Student: How does a binder cover a patch of greasy helix and strand side chains while also satisfying the charges and exposed backbone around it? That is the problem at this site on YhbS, a predicted N-acetyltransferase from Streptococcus.

The target sequence is: MIRKIRLSDATELHKLNRDCLGYDVPLSLTQNQLEKLMADPHHHFLVAEVDGRVIGYLHAQLYETLYFEPLWNLMALAVSADFQRQGIASDLMVACEALARQAKVAGIRVNSGISRGGAHAFYQKMGYEIRPDQKRFLKRFNDGDDRV

The starting nanobody is: EVQLVESGGGLVQAGGSLRLFCAASGFTLDGYLVAWLRQAPGKRREWVAYIFGGLIKDYADSVRDRFTISRDNAKNTVSLQMNSLKPEDTAIYFCAATENVNLEKADDPDSYQHWGQGTQVTVSS

Predicted complex (target, then binder):
Amino acid sequence: MIRKIRLSDATELHKLNRDCLGYDVPLSLTQNQLEKLMADPHHHFLVAEVDGRVIGYLHAQLYETLYFEPLWNLMALAVSADFQRQGIASDLMVACEALARQAKVAGIRVNSGISRGGAHAFYQKMGYEIRPDQKRFLKRFNDGDDRV
Amino acid sequence: EVQLVESGGGLVQAGGSLRLFCAASGFTLDGYLVAWLRQAPGKRREWVAYIFGGLIKDYADSVRDRFTISRDNAKNTVSLQMNSLKPEDTAIYFCAATENVNLEKADDPDSYQHWGQGTQVTVSS
């Protein structure tokens, strides 16, 4: 079953982020961000549930520029290893595409790590077109005084 | 003319099953958020389940493990399979639809633009 996100999902989403996406962060960070982003109409979440268990999720956000029509940017797609190859990731993407079409955005964009060949094949099978590579740069401003 | 027509209601003994149907005419359910709501005697109308895009579904806690919502685009219908029925499930069941899709308010009856006339479900003990 695919449903809207609930604040009570935070513990299971935290586990998915750690185990599937490699983000090992405090649970309180996940809880605070979820509460904030659920209230923001530019952020969209879907949760996959089997037998009352949260086993996957998708997060997209509105992506706007001055030089193309609005898109949704796929921020996260995670499915528990125990439930992979059962079509859950494709179901989450199809559901997300339905919401994006209703929102009248021009499409969905996704960035995937260069070493993630399986994810790249999945997106291409779903009809996503590969785009030129980009470098990612980061500058941190603070040592955590503004943290949760 | 835009219409929603419910069917499949009736009398059933506790523990039994019923399947409700909601047929749309005058428009297609594609792109619509569709829900089932119910009203028991002396109670306010409450949300039961919704479906969007064939895959996005949710249920009220009281029915989550017993009811299944599904959509048939070829027949332009939405159905509600109700299993393990309890006397507390006795109500008039309404089909409702809206093109203003907001999943955060999908459990609010005020979100829905189009309503059927309802079908009676009675569960005897």

Tutor: Every structure and every effect on binding we discuss is computed, not measured. Numbering runs sequentially along each chain, without an antibody scheme. At the start, the binder's CDR2 loop lays Phe52, Leu55 and Ile56 along the target helix spanning Asp91 to Gln102, while CDR3 reaches target Lys4, Leu99 and Gln102.

Student: What happens when the first round changes isoleucine 56 to glutamine?

Tutor: Predicted binding is much weaker. Ile56 sits against target Leu46, Ala95 and Leu99, and with glutamine the nanobody has no reliable placement. Burying a polar amide among those hydrocarbon side chains is probably costly.

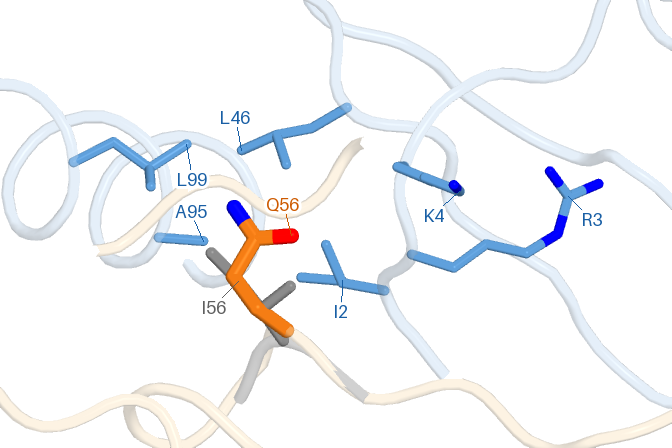
Isoleucine 56 to glutamine, overlaid on the earlier pose, with the old side chain gray, the new one orange, and target residues including Leu46, Ala95 and Leu99 blue. Here and below, any dashes link polar atoms that lie close in one sampled model; the discussion ignores those that don't recur across predictions.

Student: What about glycine 54 to proline in CDR2, with glutamate 104 to serine in CDR3?

Tutor: Predicted binding is about the same, so neither is kept. Position 54 makes no lasting contact either way, and 104 still only grazes target Lys4. Binder Tyr50 replaces Leu103 in hydrogen bonding to that lysine, binder Asp107 gains a salt bridge to it, and binder Gly31 gains a backbone hydrogen bond to target Gln102, all without net benefit.

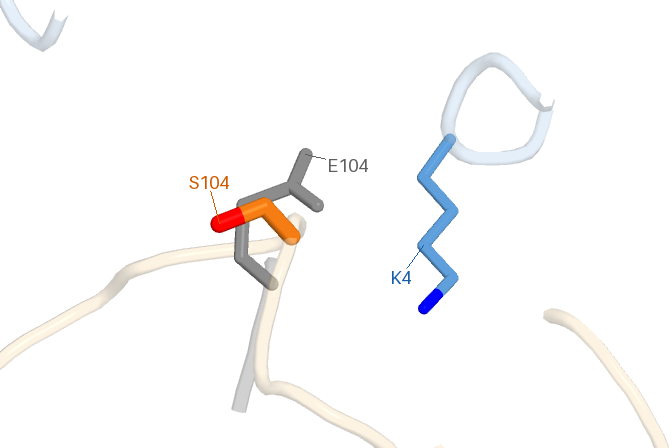
Glutamate 104 to serine, beside target Lys4.

Student: And glutamate 99 to tyrosine with leucine 103 to tyrosine, both in CDR3?

Tutor: By the model, that design is far less likely to bind. Binder Glu99 has a backbone hydrogen bond to target Gln102, and Leu103 touches target Leu99 and bonds to Lys4, but the variant finds no dependable pose. The rings may crowd the interface, though neither can be blamed alone.

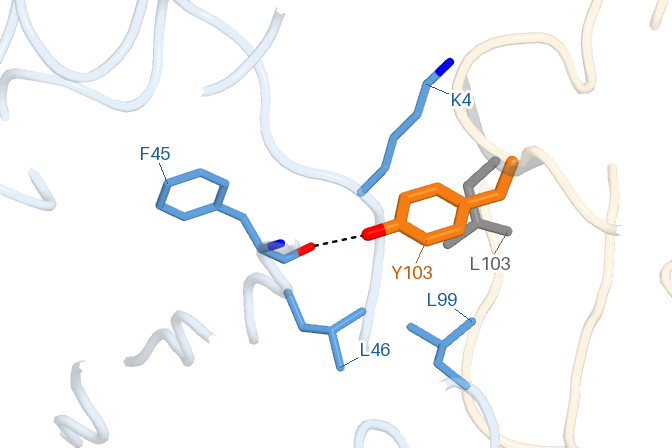
Leucine 103 to tyrosine, with target Lys4, Phe45, Leu46 and Leu99.

Student: How does isoleucine 56 to threonine fare, paired with glutamate 104 to aspartate?

Tutor: It is predicted to bind much more weakly, and no convincing complex forms. Threonine keeps isoleucine's branching but is smaller and brings a hydroxyl to the greasy patch. That echoes the glutamine result, although the aspartate could contribute.

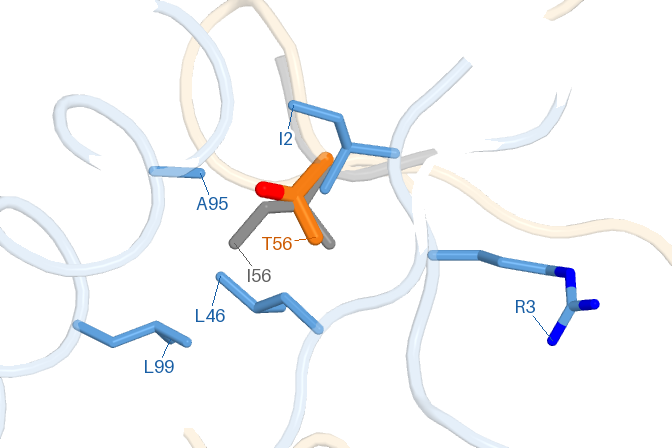
Isoleucine 56 to threonine, near target Leu46, Ala95 and Leu99.

Student: Suppose the only edit is glutamate 104 to leucine?

Tutor: Predicted binding is stronger, and this becomes the running best. Where glutamate merely brushes target Lys4, leucine rests against target Met38, a good nonpolar partner. Binder Tyr50 and Asp107 again engage Lys4 as Leu103 loses its hydrogen bond. Those shifts bring no gain in the serine round, so the Met38 contact is the likelier explanation.

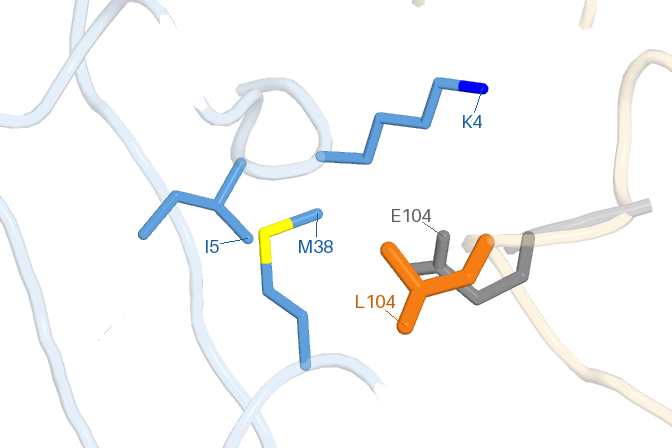
Glutamate 104 to leucine, with target Lys4, Ile5 and Met38.

Student: What does threonine 98 to asparagine do in CDR3?

Tutor: The design is predicted to bind more tightly, so the edit is carried forward. Neither residue has a steady contact with the target. Elsewhere, binder Asp107 settles against target Lys4, while binder Asp58 comes near the similarly charged target Glu49. These mixed changes do not clearly explain the gain.

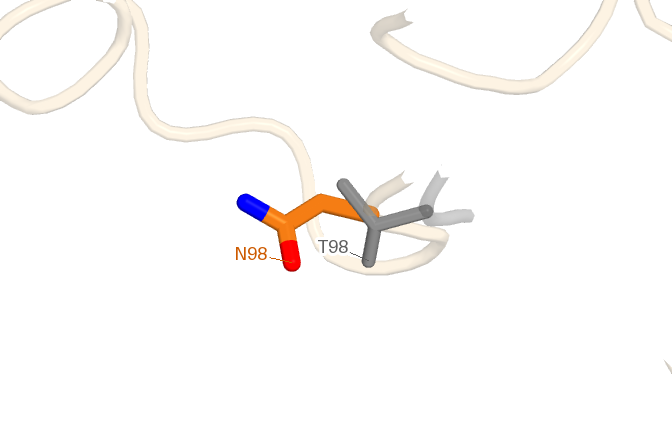
Threonine 98 to asparagine, with no target residue close enough to draw.

Student: Back in CDR2, what about phenylalanine 52 to leucine?

Tutor: Predicted binding is weaker than for the running best. The ring spans target Ala98, Leu99 and Gln102, whereas leucine reaches only Leu99. Binder Leu103 also moves from target Leu99 to Lys4. Being hydrophobic seems insufficient here without the ring's breadth.

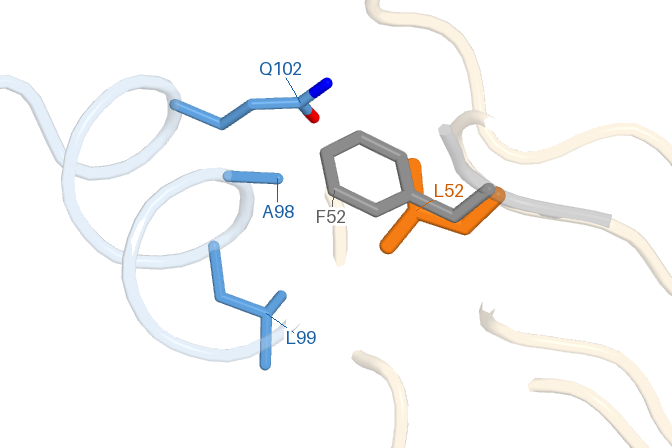
Phenylalanine 52 to leucine, facing target Ala98, Leu99 and Gln102.

Student: The next round combines lysine 57 to tryptophan in CDR2 with glutamine 113 to glutamate in CDR3. What follows?

Tutor: The model makes this design more likely to bind, and both edits join the running best. Position 57 keeps its backbone-to-backbone hydrogen bond with target Ile2, and the indole now lies on target Met1, which binder Tyr59 leaves. Binder Asp58 also loses its close approach to target Glu49. Position 113 has no persistent contact before or after, so tryptophan is a plausible cause, but the pair is never separated.

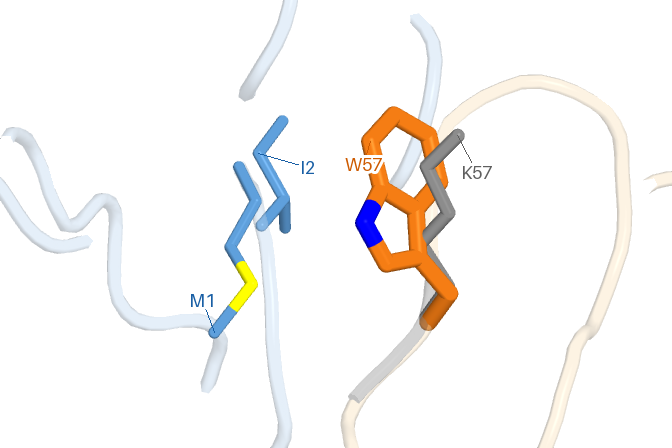
Lysine 57 to tryptophan, beside target Met1 and Ile2.

Student: And leucine 55 to valine, in CDR2?

Tutor: This variant is predicted to bind more weakly. Leu55 now covers target Asp91, Val94 and Ala95, and the shorter valine retains only Ala95. Binder Ile56 picks up target Ile2, but apparently that cannot make up for the lost reach.

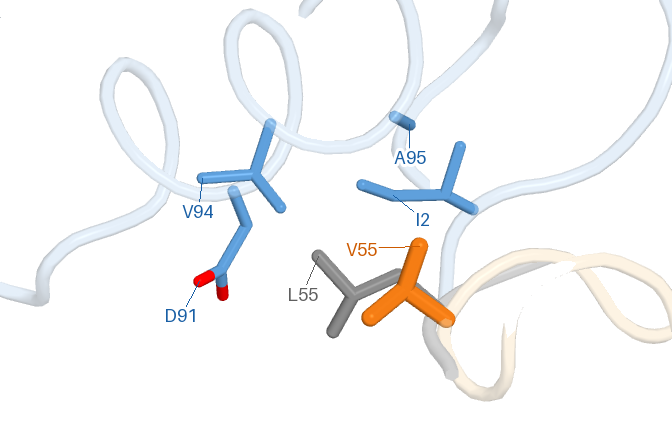
Leucine 55 to valine, with target Ile2, Asp91, Val94 and Ala95.

Student: What comes of glutamate 99 to threonine?

Tutor: Predicted binding is essentially unchanged, and glutamate stays. Both residues make the backbone hydrogen bond to target Gln102. A bond made through the main chain can survive a change of side chain, which probably explains the tolerance.

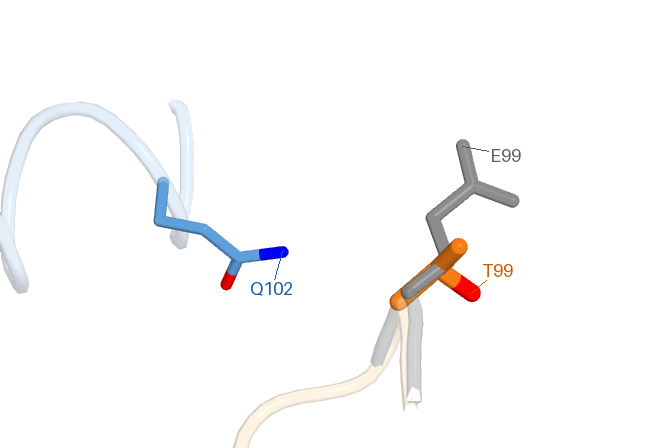
Glutamate 99 to threonine, beside target Gln102.

Student: How about phenylalanine 52 to glutamine?

Tutor: Binding is predicted to be far weaker. Glutamine hydrogen bonds to target Gln102 but gives up the ring's packing across the helix, and binder Glu99 and Val101 both lose their hold on Gln102. One polar bond looks like a poor trade for a broad nonpolar surface, some of which leucine at least preserves.

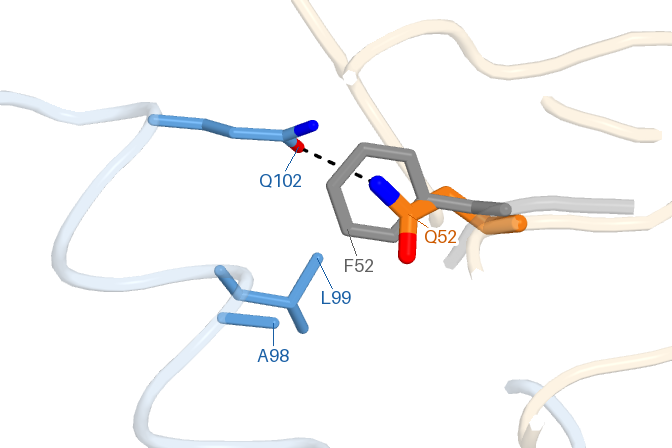
Phenylalanine 52 to glutamine, facing target Ala98, Leu99 and Gln102.

Student: In CDR3, what is the effect of aspartate 107 to proline?

Tutor: The nanobody becomes much less likely to bind, by the model. Asp107 lies against target Lys4 and pairs with its positive charge, while the proline variant cannot be placed with confidence. Proline both removes the charge and constrains the backbone, and either could matter.

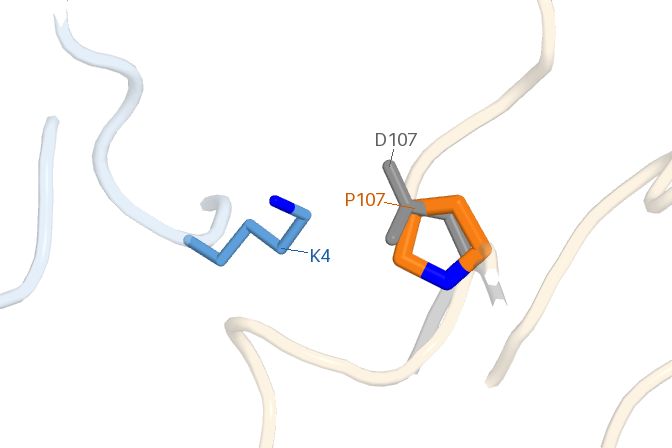
Aspartate 107 to proline, overlaid on the earlier pose beside target Lys4.

Student: What if glycine 31 to serine, in CDR1, comes with leucine 103 to tryptophan?

Tutor: Predicted binding is much weaker. Ser31 turns a glancing contact with target Gln102 into a backbone hydrogen bond. Leu103 by now touches only target Lys4, and tryptophan adds target Leu46 and Leu99, plus a hydrogen bond to the Phe45 backbone. These added contacts do not explain the loss. Strain from either edit is possible.

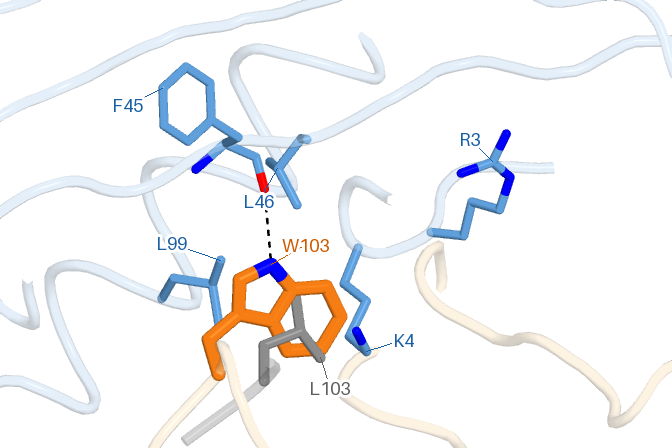
Leucine 103 to tryptophan, among target Arg3, Lys4, Phe45, Leu46 and Leu99.

Student: And aspartate 107 to tyrosine?

Tutor: It is predicted to bind far more weakly, with no trustworthy pose. Tyrosine lacks proline's backbone constraint yet also fares badly. That points to what both remove, a small acidic side chain able to form a salt bridge with target Lys4.

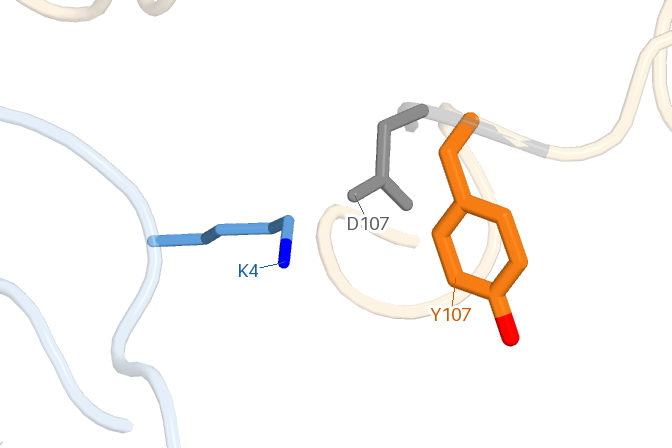
Aspartate 107 to tyrosine, beside target Lys4.

Student: What happens with leucine 55 to proline?

Tutor: By the model, binding is far less likely. Proline keeps target Ala95 and gains a backbone hydrogen bond with target Ile2, but loses Asp91 and Val94. Valine loses the same contacts at less cost, so proline may also distort CDR2.

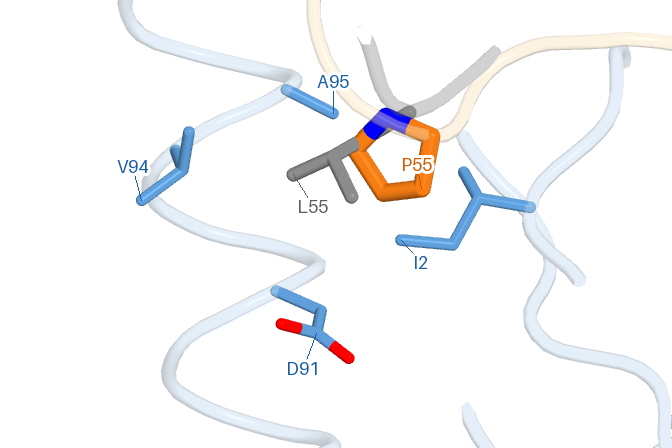
Leucine 55 to proline, with target Ile2, Asp91, Val94 and Ala95.

Student: And leucine 55 to lysine?

Tutor: Predicted binding is weaker, so leucine stays. Lysine still reaches target Asp91, Val94 and Ala95, and adds a salt bridge to Asp91. That pairing may not repay the cost of drawing a flexible, charged side chain partly out of water.

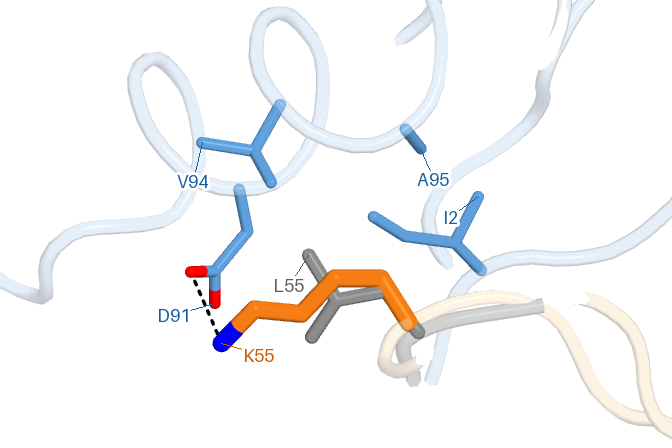
Leucine 55 to lysine, near target Ile2, Asp91, Val94 and Ala95.

Student: Which design is best overall?

Tutor: It is the one carrying glutamate 104 to leucine, threonine 98 to asparagine, lysine 57 to tryptophan and glutamine 113 to glutamate. It is predicted to bind much more tightly than the start, with a confidently modelled interface.

Its sequence is: EVQLVESGGGLVQAGGSLRLFCAASGFTLDGYLVAWLRQAPGKRREWVAYIFGGLIWDYADSVRDRFTISRDNAKNTVSLQMNSLKPEDTAIYFCAANENVNLLKADDPDSYEHWGQGTQVTVSS

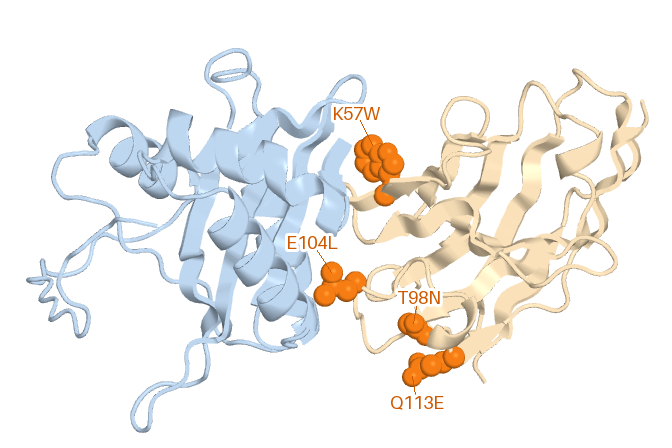
The whole final complex, with the target pale blue, the binder pale orange, and side chains that differ from the start as orange spheres.

Student: So what does this target want from a binder?

Tutor: The predictions favor a hydrophobic CDR2 against the target helix: a broad aromatic ring at 52, leucine's uncharged reach at 55, and isoleucine at 56 against target Leu46, Ala95 and Leu99. Around that core, they favor a nonpolar residue at binder 104 for target Met38 and aspartate at binder 107 for target Lys4. Tryptophan at binder 57 appears to suit target Met1, though its evidence is shared with Glu113, and Asn98 helps without a steady contact. Binder position 99 bonds through its backbone and accepts glutamate or threonine.

They disfavor polar or smaller replacements in the hydrophobic core, proline at 55, and loss of the acid at 107. Large aromatics at 103 also look risky, although both come with a second edit. An added hydrogen bond or salt bridge is not, in these predictions, reason enough to give up a well-fitted nonpolar side chain.